Interviewer: The target is DNA-directed RNA polymerase subunit Rpo4, from Archaea: MNPQIISEEAVSIYNMSKELKKIKKRDGELNIRTKKLEEYLNSFLNLKQEQAEELEKELVKLDVPRLKEMYIKKIIDLMPSTSDELKLILNAYPITVSKKNLDKIVSVLKKYIPKETN

The starting antibody Fv, with heavy (HC) and light (LC) chains each numbered sequentially, is: VH: EVQLEQSGAELMKPGASVKISCKATGYDSTFQFIEWIKQRPGHSLEWIGEIFHDDGITYYNEKVKGKVTFTADASSNTAYMQLSSLTSEDSAVYYCAREESGMYYWGQGTTLTVSS VL: DIELTQSPATLSVTPGDSVSLSCRASQSVEDALHWYQQKSHESPRLLIKYASTRASGIPSRFSGSGSGTDFTLSINSVETEDFGVYFCQQSQNDEETFGGGTKLDIK

The two are predicted to dock like this:
Amino acid sequence: MNPQIISEEAVSIYNMSKELKKIKKRDGELNIRTKKLEEYLNSFLNLKQEQAEELEKELVKLDVPRLKEMYIKKIIDLMPSTSDELKLILNAYPITVSKKNLDKIVSVLKKYIPKETN
Amino acid sequence: EVQLEQSGAELMKPGASVKISCKATGYDSTFQFIEWIKQRPGHSLEWIGEIFHDDGITYYNEKVKGKVTFTADASSNTAYMQLSSLTSEDSAVYYCAREESGMYYWGQGTTLTVSS
Amino acid sequence: DIELTQSPATLSVTPGDSVSLSCRASQSVEDALHWYQQKSHESPRLLIKYASTRASGIPSRFSGSGSGTDFTLSINSVETEDFGVYFCQQSQNDEETFGGGTKLDIK
């Protein structure tokens, strides 16, 4: 694997993990090289998964009106960085969320957004 | 569990400024959103606004725009409300409040008296 | 903004009576309507959230109902510790508002 490719194509880690899960589901197991790639990706996803579980708890605690658990999981999947981005995501659902509540959700998400060098 | 402790009663002159504090303890969450509510004697509760501790984002009731300023110190879990240019209309009990784990917690209240 | 009108203003009852307190909104708040109790010289306490959900630790004699513009707080078999003032509050809008309150007095 070329380290330089990893640094610039952020399509990278999440899409690769998604593709590996499809292969494992299809084949029942991975070969040695893809197993090592799965282990590498899982070290990042394990950290994100543990944070995602804590983030889900925090979003539930906000008690936003009519914000269903499935919407919360979609928000965590996409990790919007602004209230406008969050609003676009939620426009796909039959829910209206006030500006104050959009801002509350984004404020919580900001603590969990992975920090990349500027 | 969650406790909100407010600063003590204040006796102030018209035209002065005052800063009321609200310190939170017992949180099991990393995020803090503090609301402020006013209650004049014999009157209903009036929402003043809200502050998000970590972001510093604030929301004010339009009626108090320019009168009230919220600040917070996340390291000490303390929110502040500053009232400026005090008048007798500002005499009230001021509460801070916060939701945590499906419970809604109120501070004990801070009595502000503005007298000429 | 959204005005909340509570009725009656005062309700005098004997312990053991059952009562209903009304809150009417000037426009729909869907289910974003909450009930608080405030005893003399105390901070308010949340009783019911989102029209009908009791807050943690609230006795089952308290119940809420309604949606849209008309809401009711019911207290079955009032106890002596229930006397005080009851407020409704809406959180549908960014600017929250409270009703004028209903005072529950001992007869």

Designer: All structures and outcomes here are computed predictions, not measurements.

Interviewer: True or false: HC S101G with LC Q92E weakens binding.

Designer: False, predicted binding strengthens. LC Q92 only grazes the target's R66, whereas E92 forms a salt bridge with it. HC position 101 goes from brushing K61 to brushing L62 and D63 too. The charge pair plausibly helps, though neither substitution is isolated. Both carry forward.

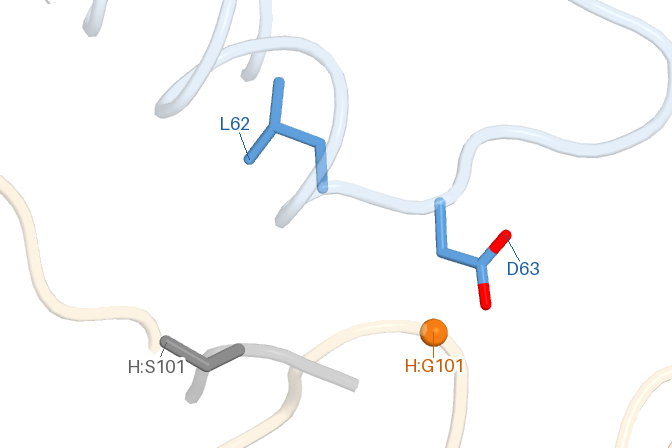
HC S101G near L62 and D63, with the old side chain gray, the new residue orange and the target blue. Throughout, dashed lines are the polar contacts of just the one model drawn; the text counts only contacts that most of the models share.

Interviewer: Is binding gained or reduced with HC Y59D and HC E100D?

Designer: Sharply reduced, in the prediction. HC Y59 lies against the target's K100 and hydrogen-bonds to D103, while HC E100 scarcely reaches K61 and D63. The mutant has no reliable placement. Aspartate at 59 removes a ring and may repel D103.

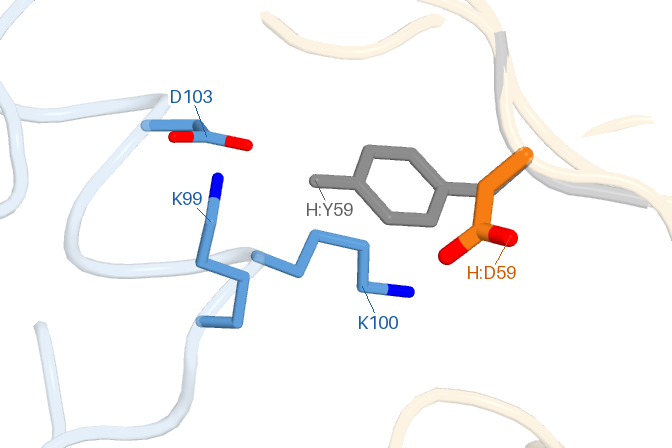
HC Y59D laid onto the earlier pose, beside K99, K100 and D103.

Interviewer: Judge HC Y59M alone: does binding drop?

Designer: Yes, predicted binding drops steeply, again without a trustworthy pose. Methionine is hydrophobic, but seemingly cannot replace the flat ring against the target's K100 and the hydroxyl bonded to D103.

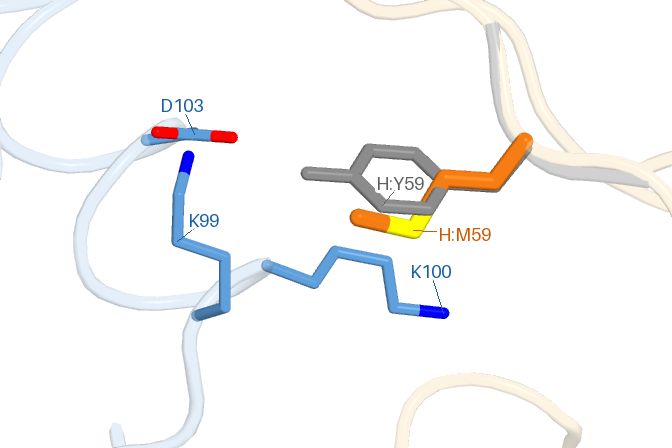
HC Y59M laid onto the earlier pose, beside K99, K100 and D103.

Interviewer: Compared with the running best, do HC D28T and HC F31V improve binding?

Designer: Yes, modelled binding improves. In CDR-H1, T28 hydrogen-bonds to the target's K61, which D28 hardly touches. F31 rests on E58, L62 and V108, and the smaller V31 on V108 and K111. HC T30 trades K111 contacts for a backbone hydrogen bond to E58, so the loop may sit better. Both are kept.

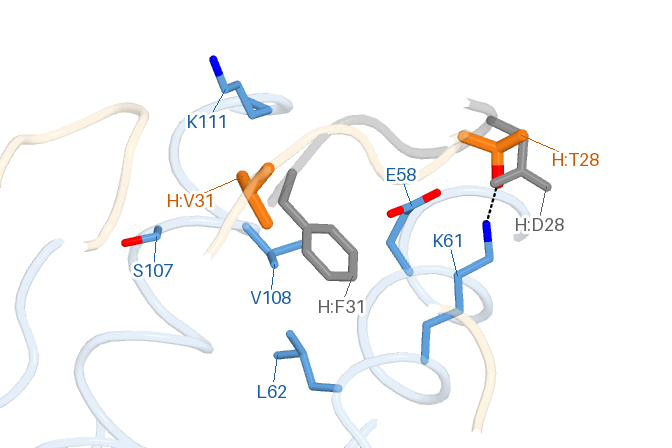
HC F31V and D28T with E58, K61, L62, S107, V108 and K111.

Interviewer: Evaluate HC F52Y with HC D55S.

Designer: It probably underperforms the running best by far. In CDR-H2, F52 covers the target's K100, D103 and K104, and D55 hydrogen-bonds to S107. No dependable pose remains. The added hydroxyl may crowd the helix, or serine may fall short of S107.

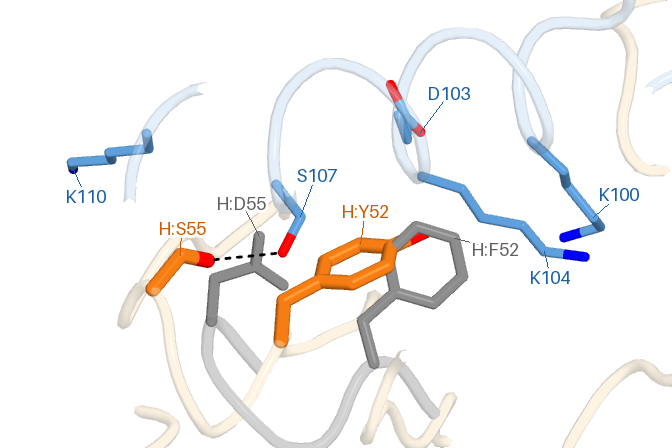
HC F52Y and D55S with K100, D103, K104, S107 and K110.

Interviewer: True or false: LC E30L with LC D31N weakens binding.

Designer: True, it is predicted to weaken. Both CDR-L1 acids form salt bridges with the target's R66, whereas L30 just skims it and N31 holds no stable contact. Removing both charges probably costs, and CDR-H1 also loses hydrogen bonds to E58 and K61.

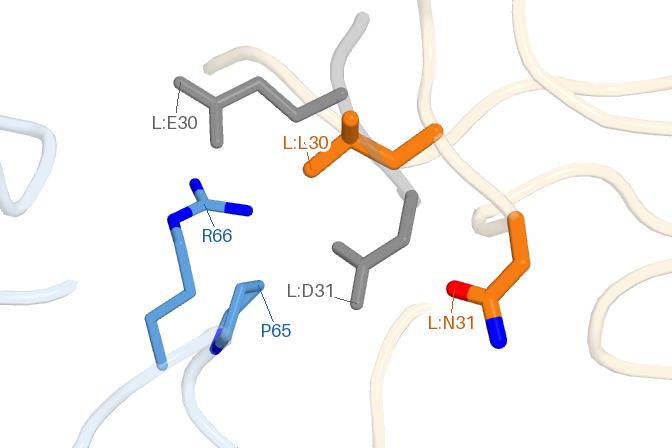
LC E30L and D31N near P65 and R66.

Interviewer: Is binding gained or reduced with LC A32V?

Designer: Gained, by prediction. Alanine makes no lasting contact, but valine reaches the target's P65, a nonpolar ring suited to its methyl groups. That packing and a new LC Y50 hydrogen bond to D63 apparently outweigh lost salt bridges from LC D31 and K49. V32 stays.

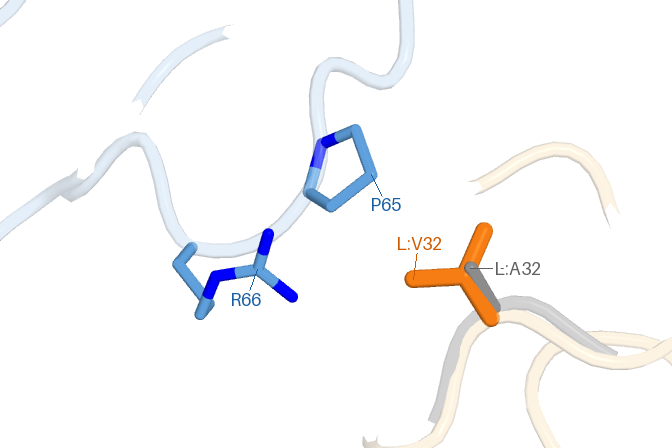
LC A32V beside P65 and R66.

Interviewer: Judge HC S29N: does binding drop?

Designer: Yes, computed binding drops. Serine lightly touches the target's E58 and K61, while N29 bonds through its backbone to K111. HC T28 and T30 lose hydrogen bonds to K61 and E58, suggesting a loop shift that gains elsewhere don't repay.

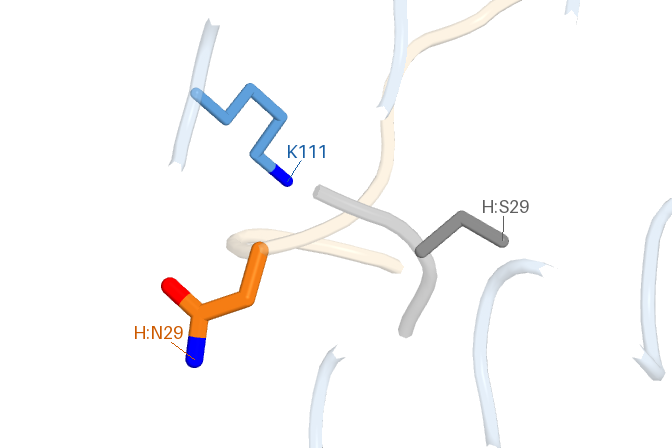
HC S29N near K111, with the old binder laid onto the new pose.

Interviewer: Do HC T28Y and HC F52Y improve on the running best?

Designer: No, expected binding declines greatly, with no credible pose. T28 bonds to the target's K61, and F52 covers K100, D103 and K104. Either bulkier replacement could spoil that fit.

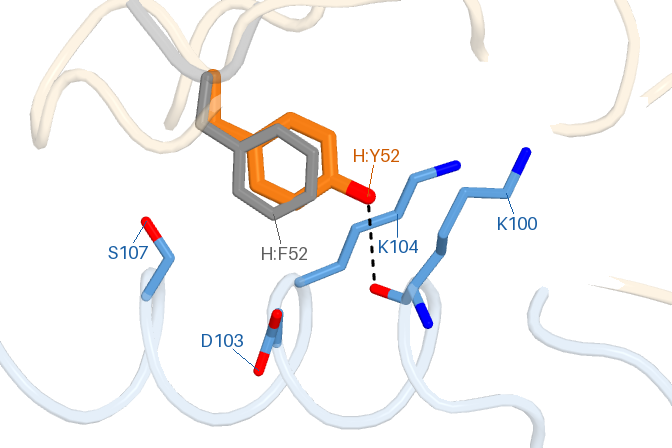
HC F52Y with K100, D103, K104 and S107.

Interviewer: Evaluate HC F33Q with HC D54S.

Designer: It probably falls far below the running best. F33 nestles against the target's L62, K104 and S107, and D54 forms a salt bridge with K111. The mutant's placement is uncertain, perhaps because it gives up both a ring and a charge.

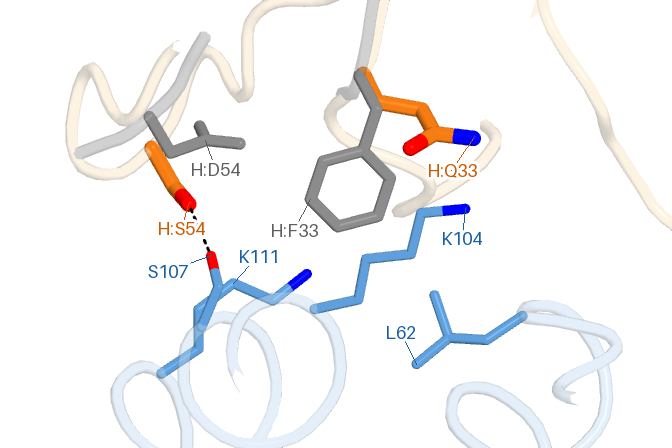
HC F33Q and D54S with L62, K104, S107 and K111.

Interviewer: True or false: HC I57N weakens binding.

Designer: True, and the predicted loss is large. Isoleucine only brushes the target's D103, asparagine has no persistent contact, and HC F33 leaves S107. These small changes don't explain the drop. Isoleucine may support CDR-H2's shape.

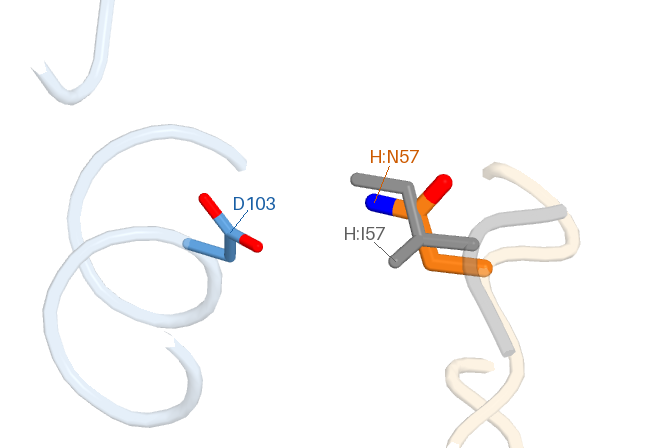
HC I57N beside D103.

Interviewer: Is binding gained or reduced with HC D55E and LC E92A?

Designer: Greatly reduced, as modelled. HC E55 keeps the hydrogen bond to the target's S107 and adds packing. LC A92 loses the R66 salt bridge and merely grazes S98. That loss is the clearer suspect, though the longer HC side chain could contribute.

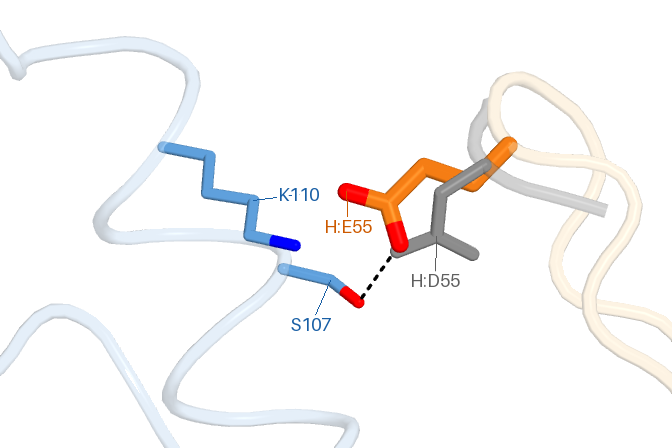
HC D55E near S107 and K110.

Interviewer: Judge HC F33Y with LC E30W: does binding drop?

Designer: Yes, predicted binding falls. HC Y33 keeps the target's K104 but loses L62 and S107, so its hydroxyl may fit poorly. LC W30 still leans on R66, without glutamate's salt bridge. Either change could be responsible.

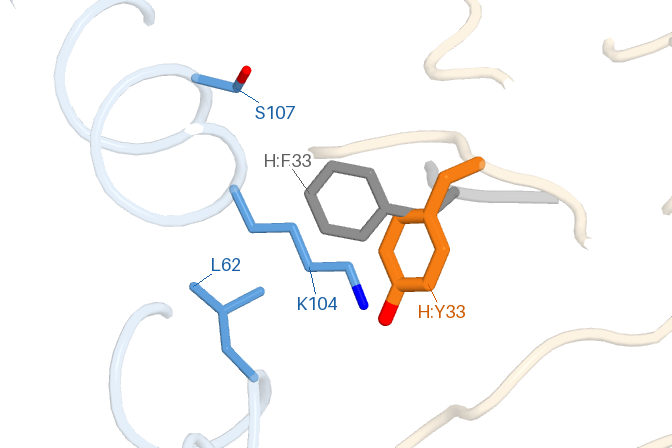
HC F33Y with L62, K104 and S107.

Interviewer: Do HC Y59L and LC E30V improve on the running best?

Designer: No, computed binding declines steeply, and the pose is unreliable. HC Y59 here bonds to the target's K99 and D103 and rests on K100, while LC E30 pairs with R66. Neither replacement side chain can make those polar contacts, and leucine, like methionine, lacks the ring.

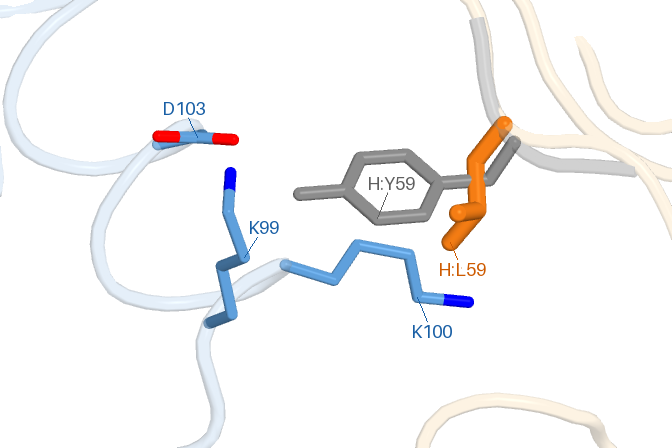
HC Y59L laid onto the earlier pose, beside K99, K100 and D103.

Interviewer: Evaluate HC F52Y with LC D94K.

Designer: It probably trails the running best by far, with no convincing pose. LC D94, in CDR-L3, hydrogen-bonds to the target's S98 and K100. Lysine would bring positive charge toward K100, just as HC F52's packing on that residue is altered.

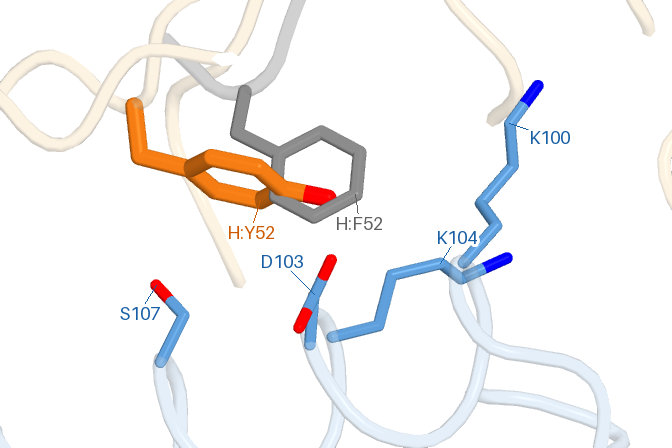
HC F52Y beside K100, D103, K104 and S107.

Interviewer: True or false: HC G102R with LC E30Q weakens binding.

Designer: False, it is predicted to strengthen. Glycine in CDR-H3 holds no steady contact, but R102 forms a salt bridge with the target's D63. LC K49 regains its bridge there, while LC Y50 loses a hydrogen bond. LC Q30 gives up its salt bridge but stays against R66. Positive charge at D63 plausibly helps, though the credit can't be separated. Both carry forward.

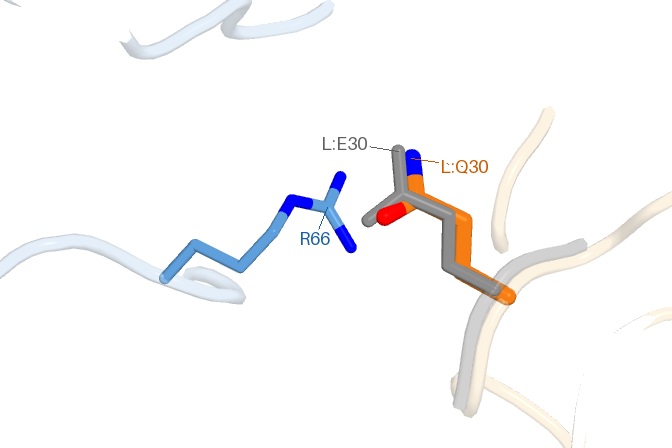
LC E30Q beside R66.

Interviewer: Is binding gained or reduced with HC F52Y and HC Y59F?

Designer: Reduced, in the prediction. Y52 moves from the target's K100, D103 and K104 to S107. F59 contacts those three but cannot hydrogen-bond to D103. A pose survives, hinting that the ring at 59 matters. Every F52Y mutant fares worse, though none carries it alone.

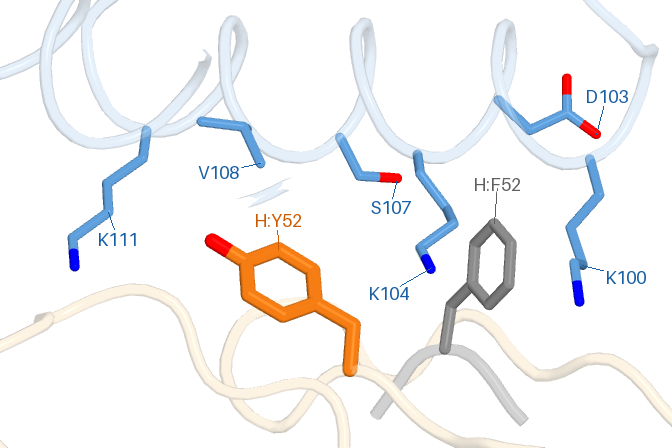
HC F52Y with K100, D103, K104, S107, V108 and K111.

Interviewer: Which design is best overall?

Designer: The one carrying HC D28T, F31V, S101G and G102R with LC E30Q, A32V and Q92E. Its interface is confidently modelled, and its predicted binding far exceeds the start's: VH: EVQLEQSGAELMKPGASVKISCKATGYTSTVQFIEWIKQRPGHSLEWIGEIFHDDGITYYNEKVKGKVTFTADASSNTAYMQLSSLTSEDSAVYYCAREEGRMYYWGQGTTLTVSS VL: DIELTQSPATLSVTPGDSVSLSCRASQSVQDVLHWYQQKSHESPRLLIKYASTRASGIPSRFSGSGSGTDFTLSINSVETEDFGVYFCQQSENDEETFGGGTKLDIK

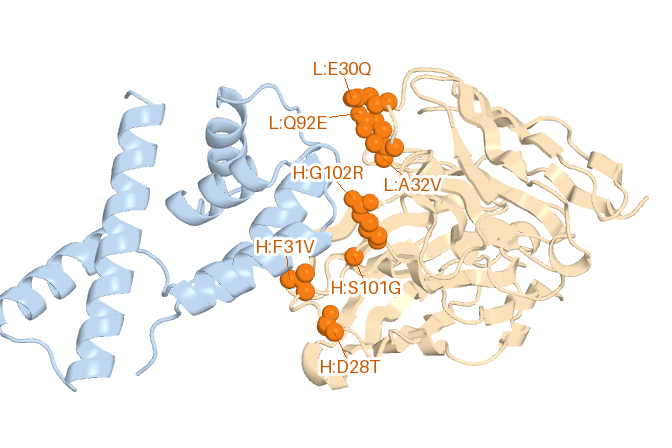
The final complex, with the target pale blue, the binder pale orange and changed side chains as orange spheres.

Interviewer: What does this target want from a binder?

Designer: Along the target's lysine-rich helix, the predictions favor phenylalanines at HC 33 and 52, tyrosine at HC 59, isoleucine at HC 57 and aspartate at HC 55. Acids meet its lysines: HC E50 at K100 and K104, HC D54 at K111, and LC D94 and E96 at K100. CDR-H1 does well with small polar residues at 28 to 30, facing E58 and K61, and valine at 31.

At the target's loop, they favor positive charge from HC R102 and LC K49 for D63, LC V32 and Y50 against P65, and acids at LC 31 and 92 for R66. LC 30 can be neutral glutamine.

They disfavor methionine at HC 59 and asparagine at HC 29 or 57. Paired substitutions also caution against hydroxyls on the two phenylalanines, stripping several acids from R66, and positive charge beside K100.